# Mutating a minibinder against a Pelagicoccus YceI family protein

The target is a YceI family protein from Pelagicoccus.

Target sequence: MKMIKKCVPISFLALASAFNAFAAPIKIDYQNSEFVVDVGATMHSFEVVLNDYKADLALGEGGALEKAEFSFACTDLESDNAKRDKKMLRWLETESYPQISFSLKEVKDGPEGAVGVGDLTMHGMTRTVEVPFTIEKDGSKVVLKGSSVVDHRNYDLEVITMLLMKVYPELEISFTLVGTTDA

Starting binder sequence: NSISEDKEQFDEIIEKVFDVVFDNEDNPDIDELKERIETLEELQKRLEELLEYVEKNPDGDGDEELIKKIKKLLKLLEKQIKKLEKMIAASQ

Computed backbone of the complex, before any changes:
Amino acid sequence: MKMIKKCVPISFLALASAFNAFAAPIKIDYQNSEFVVDVGATMHSFEVVLNDYKADLALGEGGALEKAEFSFACTDLESDNAKRDKKMLRWLETESYPQISFSLKEVKDGPEGAVGVGDLTMHGMTRTVEVPFTIEKDGSKVVLKGSSVVDHRNYDLEVITMLLMKVYPELEISFTLVGTTDA
Amino acid sequence: NSISEDKEQFDEIIEKVFDVVFDNEDNPDIDELKERIETLEELQKRLEELLEYVEKNPDGDGDEELIKKIKKLLKLLEKQIKKLEKMIAASQ
Repeated sequence: MKMIKKCVPISFLALASAFNAFAAPIKIDYQNSEFVVDVGATMHSFEVVLNDYKADLALGEGGALEKAEFSFACTDLESDNAKRDKKMLRWLETESYPQISFSLKEVKDGPEGAVGVGDLTMHGMTRTVEVPFTIEKDGSKVVLKGSSVVDHRNYDLEVITMLLMKVYPELEISFTLVGTTDA
Repeated sequence: NSISEDKEQFDEIIEKVFDVVFDNEDNPDIDELKERIETLEELQKRLEELLEYVEKNPDGDGDEELIKKIKKLLKLLEKQIKKLEKMIAASQ
């Protein structure tokens, strides 16, 4: 029988499982979904909104989040201020690092519910981040909400400072992703 | 004005201050430095007018926090204008 059961390359079985056996893909309703970064600054704050992205989400058995892959071009970030957007893209060095991506590695239980653990790639650097989230399902409708704080200094991005004014490095990310399953 | 309208005016002003202070140009000439000073002086006047309005029409604890922010931003603008004036003087 089988040492094969233990000797089968895990990648072969994982690929088969990831595509079809258990996953229920979520068809994202981009019009009713949002992804926002709240940025603090000296006596001021502003929002950066993500207007276009690739999202590949799937639920496993029991409705647990099994797959979450995100990617977007830095040029799809907008703050409703064209001068600020130009400075942000220059600061991100988008000519060298045009894309930001996230790949879910696992979901664990946290003190206040589910926590996604995954790799965020930004500015050519990859760091593991934790994202508390909730899933609500009503028939085929799925609503995924989550938030996290990302310190951009972990990605070798300087704090933007001039005299007594600065933009704070703790980026407060939040999202509401609405979609359907079993379409 | 409601407190939310006064706070919105403050936010508009400080956003423009950030735009001037964090300008991307590495080597501004004297004419550009003078233009930045003029813009900051206009924003300073708008802040002084907003401060006067808020102090005359207090509407609870939110007004005290806004007044402190306005006064702090006025001090920052004064320092930034002085820095730009020194840069012009150094350019000769």

Every structure and binding outcome here is a computed prediction, with no measurement behind it.

## Helix 1 and the target's methionine-rich loop

Binder Val21 rests against target Met162 and Met165. Does Val21→Ala strengthen or weaken the complex?

Prediction: Strengthens it greatly, and this variant becomes the parent sequence. Ala21 touches target Leu163 and Met165, while binder Gln80 gains a hydrogen bond to the Leu163 backbone and binder Leu84 reaches that residue too. The smaller side chain may let the loop settle closer.

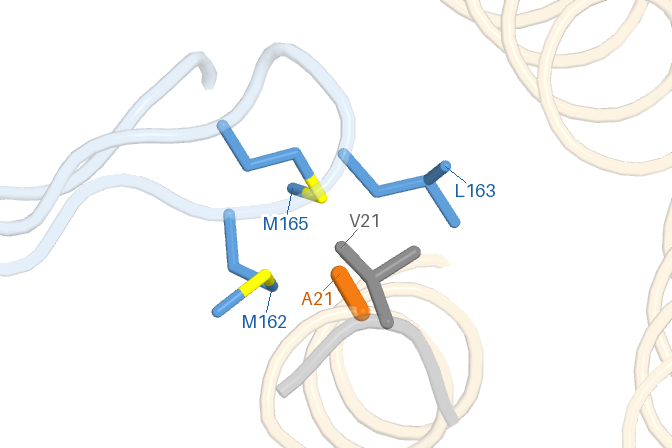
Val21→Ala beside target Met162, Leu163 and Met165, with the old side chain gray, the new one orange and target residues blue. Each close-up shows one of several predicted models, with close polar atoms joined by dashes; some don't hold up in repeat predictions, and the text doesn't count them.

Binder Phe18 contacts target Ala41 and Met165. What does Phe18→Glu do to target engagement?

Prediction: Probably much weaker engagement. No reliable binding arrangement emerges. In this parent sequence, a charge apparently cannot make up for the ring's nonpolar contacts.

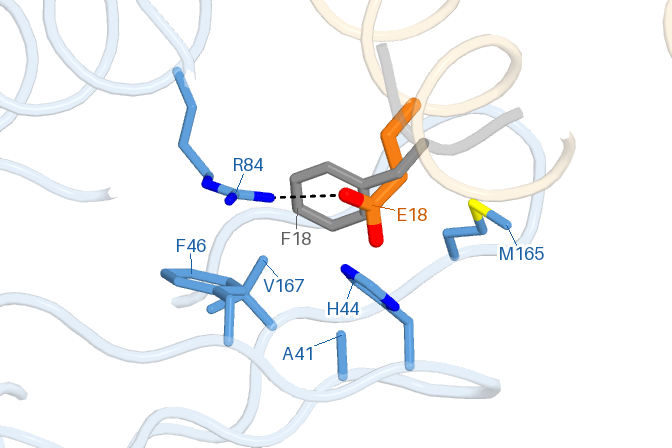
Phe18→Glu with target Ala41, His44, Arg84 and Met165.

Binder Phe22 lies against target Ile160, Met162, Met165, Lys166 and Val167. Is Phe22→Ala beneficial, detrimental or neutral?

Prediction: Neutral. Ala22 keeps only Met162, which binder Phe18 and Ala21 now also touch. These neighbors may compensate for the missing ring.

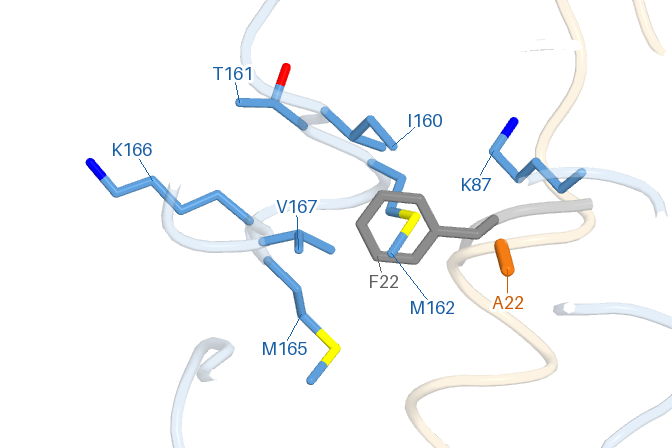
Phe22→Ala with target Ile160, Met162, Met165 and Val167.

Does Phe22→Glu, replacing the same ring on the target loop, strengthen or weaken the complex?

Prediction: Weakens it greatly. Glu22 touches target Met162 and Lys87, forming a backbone hydrogen bond with the latter. Since alanine is tolerated, the likely cost is placing a charge beside nonpolar residues.

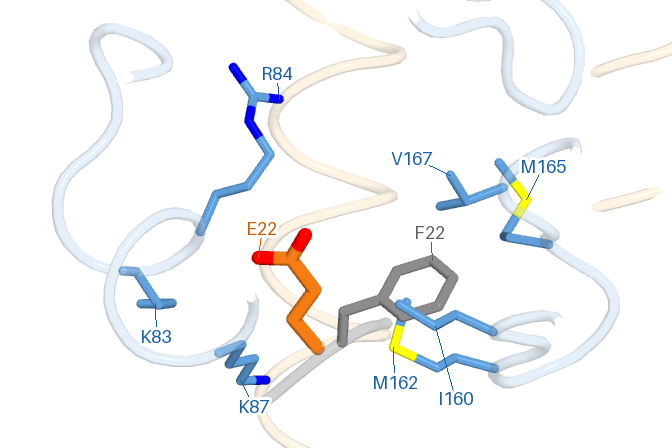
Phe22→Glu with target Lys87, Ile160, Met162 and Val167.

## Where helices 1 and 3 meet the target

Binder Lys83, on helix 3, touches target Leu163. How does Lys83→Leu affect engagement?

Prediction: Probably no change. Leu83 reaches both target Leu163 and Leu164, but the added contact brings no evident gain, and the parent sequence stays.

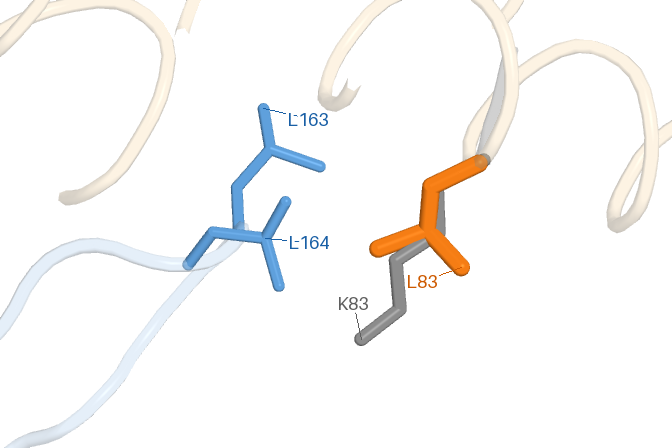
Lys83→Leu with target Leu163 and Leu164.

Binder Phe22 covers the loop around target Met162, and binder Leu76 meets target Leu164 and Met165. Which label fits Phe22→Asn/Leu76→Gln: beneficial, detrimental or neutral?

Prediction: Strongly detrimental. The model finds no dependable placement for the binder. Both mutations put polar amides against a greasy surface, a plausible cause, though their shares cannot be separated.

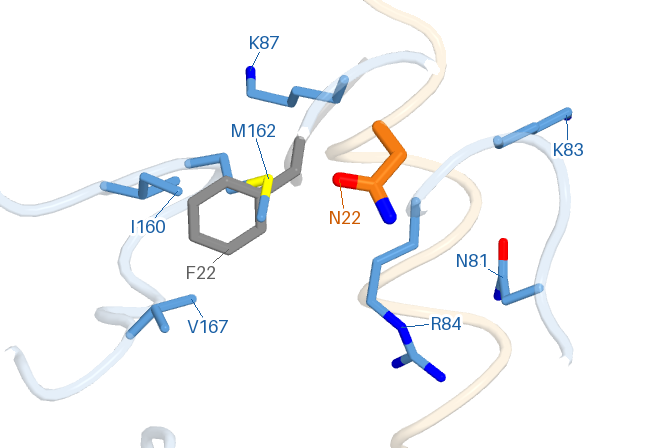
Phe22→Asn with target Lys87, Ile160, Met162 and Val167.

With binder Phe22 on that loop and binder Lys83 against target Leu163, does Phe22→Met/Lys83→Val strengthen or weaken the complex?

Prediction: Strengthens it, and both mutations join Ala21 in the parent sequence. Met22 contacts target Met162 and the helical residues Lys83, Arg84 and Lys87, with a backbone hydrogen bond to Lys87. Binder Val83 touches target Leu163 and Leu164. Flexible methionine may suit the space between loop and helix, but neither mutation is tested alone.

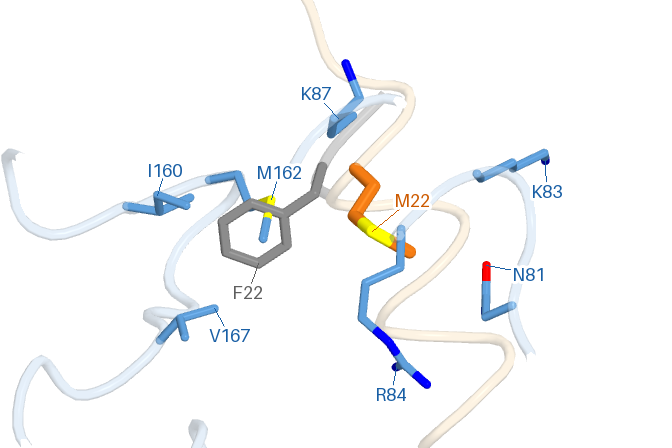
Phe22→Met with target Lys83, Arg84, Lys87 and Met162.

Binder Phe18 now contacts target Ala41, Met162 and Met165, while binder Lys79 grazes target Leu164. What follows for engagement from Phe18→Glu/Lys79→Ala?

Prediction: Probably no change. Glu18 hydrogen-bonds to target His44 and forms a salt bridge with target Arg84; Ala79 remains marginal. These polar partners may offset the lost ring. The contrast with Phe18→Glu alone could reflect either the new parent sequence or Ala79.

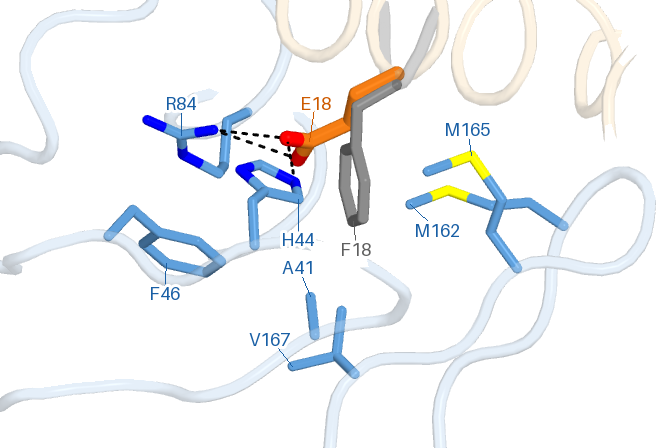
Phe18→Glu with target Ala41, His44, Arg84 and Met165.

## Helix 3 and the binder's ends

Binder Ala89 has no lasting contact with the target. Is Ala89→Lys beneficial, detrimental or neutral?

Prediction: Neutral. Lys89 makes none either, so its charge is presumably too distant to matter.

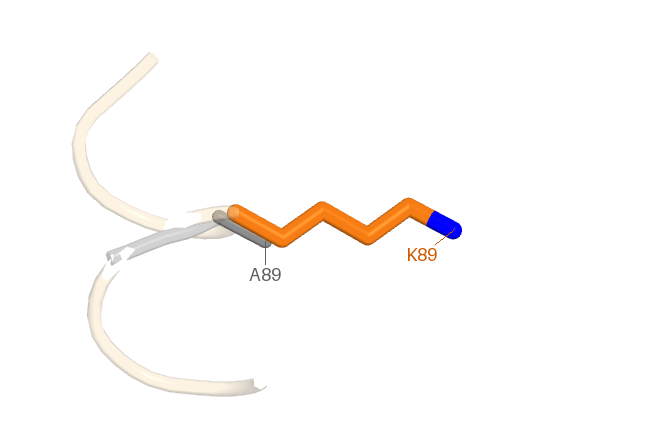
Ala89→Lys, with no target residue near enough to draw.

Binder Gln80 touches target Leu163 and hydrogen-bonds to its backbone. Does Gln80→Leu strengthen or weaken the complex?

Prediction: Weakens it greatly. Leu80 still touches Leu163 but cannot form the hydrogen bond, and binder Leu84 loses its contact there. Even a greasy loop has polar backbone atoms, and this one seems to need a partner.

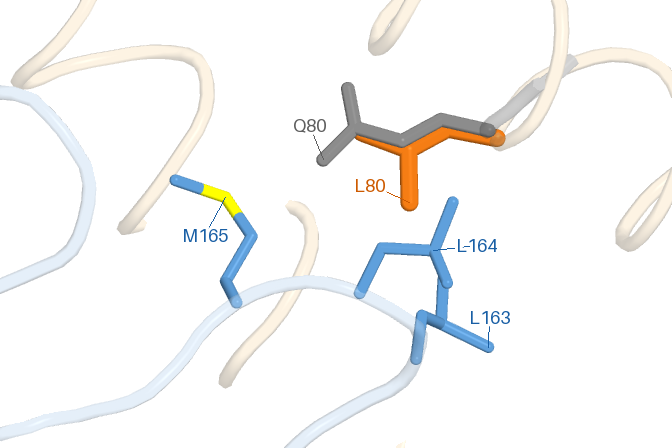
Gln80→Leu with target Leu163, Leu164 and Met165.

Binder Glu5, early in helix 1, makes no persistent target contact. How does Glu5→Ala affect engagement?

Prediction: Probably no change. Ala5 also stays clear of the target, which likely explains the indifference.

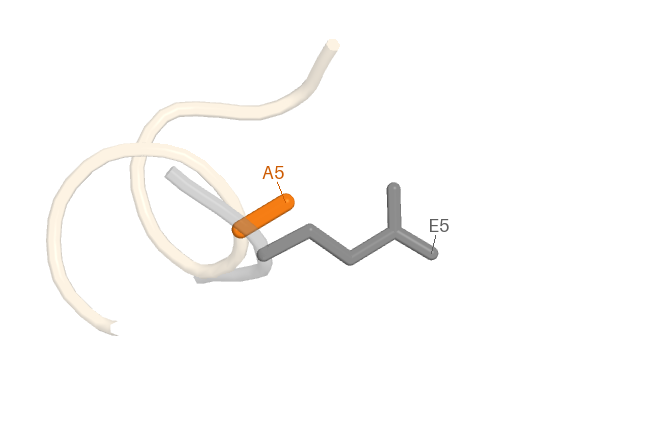
Glu5→Ala, with no target residue within drawing range.

## Around target Met43, His44 and Lys83

Binder Ile14 contacts target Met43 and His44, and binder Asp23 forms a salt bridge with target Lys83. Is Ile14→Val/Asp23→Val beneficial, detrimental or neutral?

Prediction: Detrimental. Val14 keeps His44 but loses Met43, and Val23 touches target Lys83 without pairing with its charge. Binder Met22 also loses target Lys83 and Arg84. Shortening residue 14 may loosen the fit, though either mutation could be responsible.

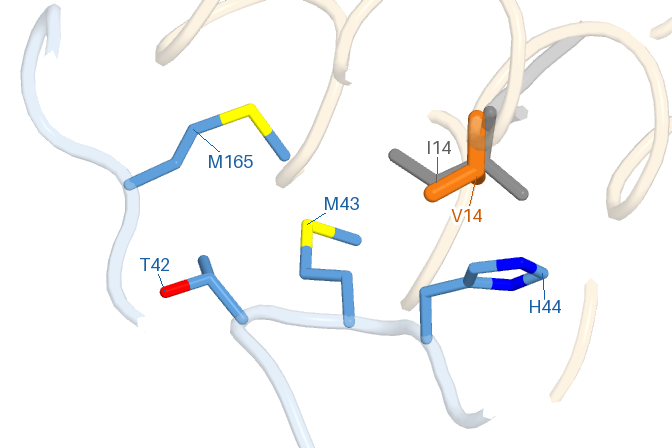
Ile14→Val with target Thr42, Met43, His44 and Met165.

Binder Val17 rests on target Met165, and Asp23 again starts paired with target Lys83. Does Val17→Leu/Asp23→Gly strengthen or weaken the complex?

Prediction: Does neither. Leu17 keeps Met165, while Gly23 has no lasting target contact. The salt bridge appears dispensable, which casts some suspicion on Val14 in the previous variant.

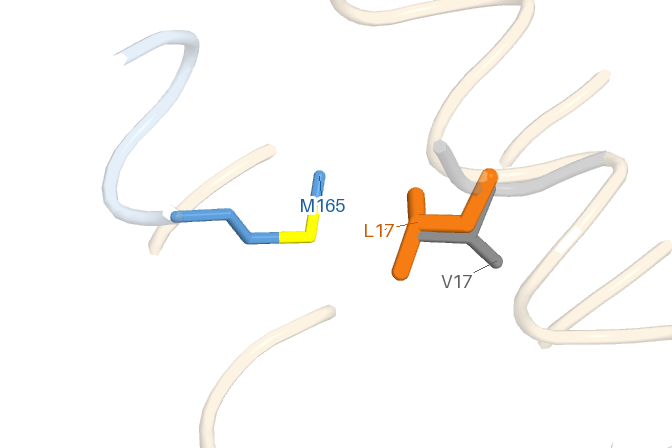
Val17→Leu with target Met165.

Binder Lys72 lies against target Met43. What does Lys72→Ala do to engagement?

Prediction: Probably no change. Ala72 still touches Met43, suggesting that lysine's length and charge add little.

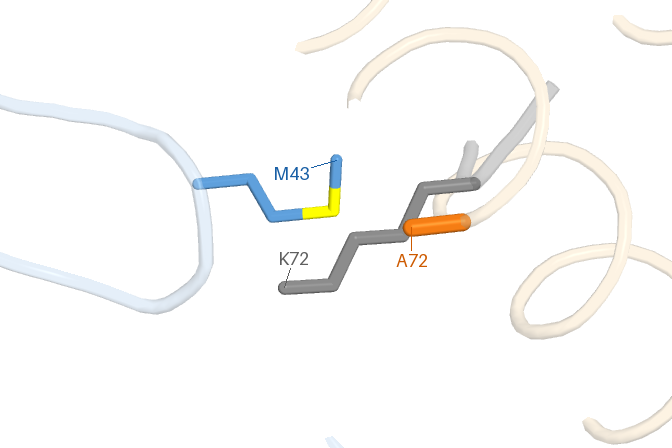
Lys72→Ala with target Met43.

Binder Glu15 hydrogen-bonds to target His44 and Asn81 and pairs with target Arg84. Binder Ala21 sits against target Met162, Leu163 and Met165. Is Glu15→Lys/Ala21→Arg beneficial, detrimental or neutral?

Prediction: Strongly detrimental. No convincing complex is modelled. Arginine probably crowds a nonpolar site that favors alanine over valine, although the charge reversal at 15 may contribute.

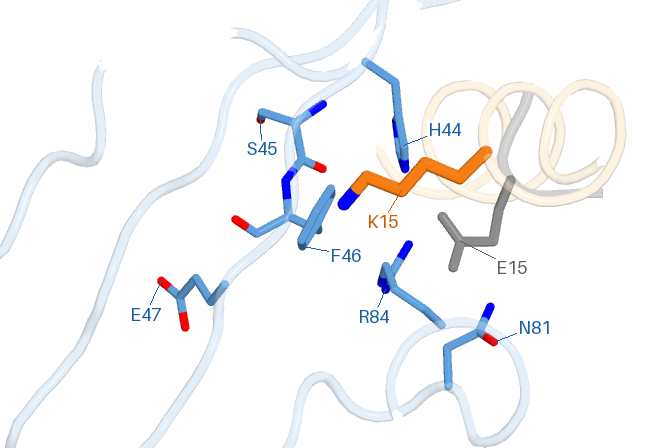
Glu15→Lys, laid onto the parent sequence's pose, with target His44, Asn81 and Arg84.

In the loop after helix 1, binder Asn24 brushes target Leu163 and binder Asn27 has no stable target contact. Does Asn24→Ile/Asn27→Asp strengthen or weaken the complex?

Prediction: Does neither. Ile24 makes a backbone hydrogen bond with target Lys87, and Asp27 stays uninvolved. Binder Glu15 loses its hydrogen bonds while binder Phe18 gains target Phe46, so gains and losses may cancel.

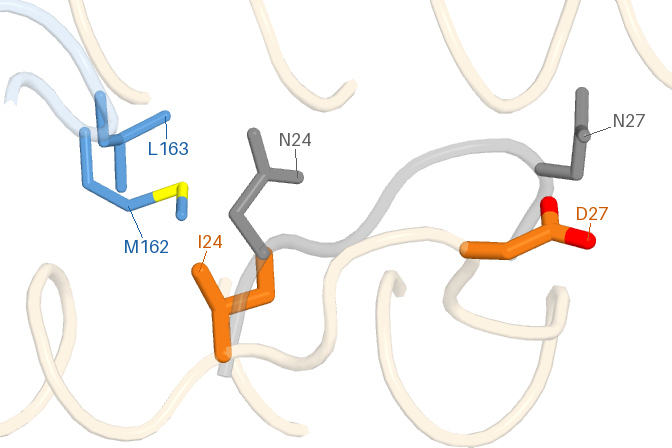
Asn24→Ile/Asn27→Asp with target Met162 and Leu163.

Binder Glu15 engages target His44, Asn81 and Arg84, and binder Asp23 pairs with target Lys83. How does Glu15→Arg/Asp23→Glu affect engagement?

Prediction: Probably no change. Arg15 only touches His44, but Glu23 hydrogen-bonds to Asn81 and binder Asp19 takes up a salt bridge with Arg84. Nearby acids seem able to cover for Glu15, pointing toward Arg21 as the larger problem in Glu15→Lys/Ala21→Arg.

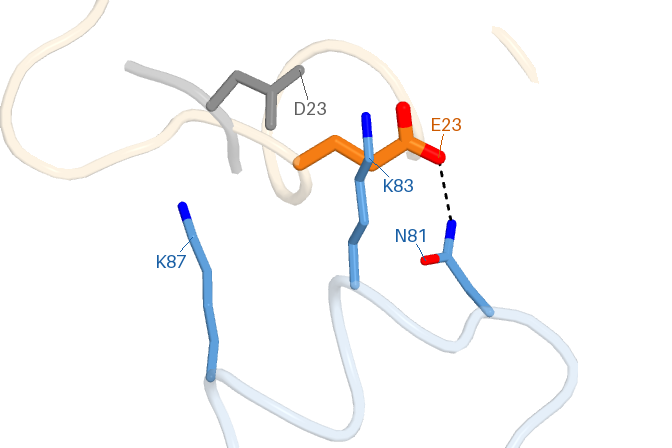
Asp23→Glu with target Asn81, Lys83 and Lys87.

Binder Phe10 skims target Met43, and binder Leu76 contacts target Leu164 and Met165. Is Phe10→Leu/Leu76→Val beneficial, detrimental or neutral?

Prediction: Detrimental. Leu10 has no lasting target contact, Val76 only grazes the target, and binder Val83 loses Leu164. Valine's shorter reach is a likely cause, though the two mutations are not separated.

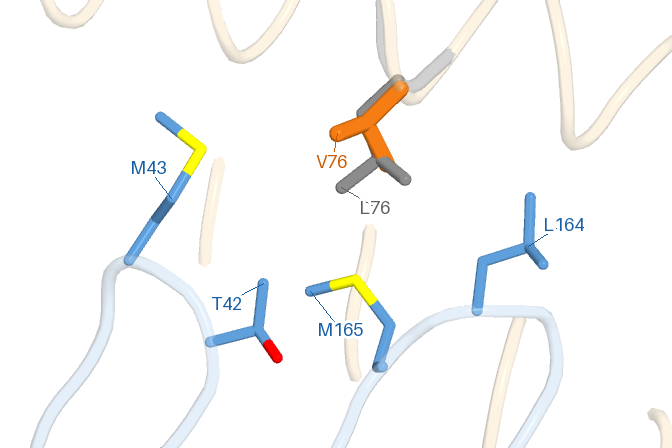
Leu76→Val with target Met43, Leu164 and Met165.

## The whole interface

The best design overall carries Val21→Ala/Phe22→Met/Lys83→Val. It is predicted to bind far better than the starting binder, with a confidently modelled interface.

Final binder sequence: NSISEDKEQFDEIIEKVFDVAMDNEDNPDIDELKERIETLEELQKRLEELLEYVEKNPDGDGDEELIKKIKKLLKLLEKQIKVLEKMIAASQ

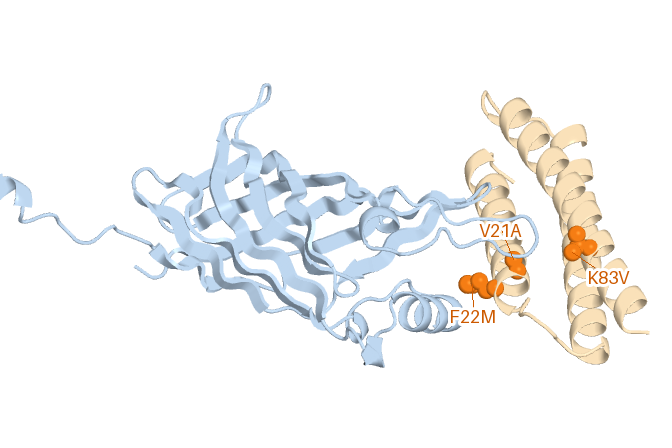
The final complex, with the target pale blue, the binder pale orange and side chains that differ from the start as orange spheres.

The predictions favor a binder that holds the target loop from Met162 to Met165 with nonpolar side chains and one well-placed hydrogen bond. The clearest preferences are a small alanine at binder position 21 and glutamine at 80, bonded to the target Leu163 backbone. Position 22 suits a nonpolar residue, with methionine favored in combination with binder Val83. Binder Ile14, against target Met43 and His44, and Leu76, against target Leu164 and Met165, look worth keeping at full length, although that evidence comes from paired mutations. Phenylalanine is the safer choice at 18, where glutamate is tolerated in only one context.

Binder acids at 15, 19 and 23 complement target Asn81, Lys83 and Arg84, but those at 15 and 23 appear replaceable, and the mutations at 5, 72 and 89 matter little. The predictions argue against bulk at 21, charge at 22, polar replacements at 22 and 76 together, and trading the hydrogen bond of Gln80 for a purely greasy contact.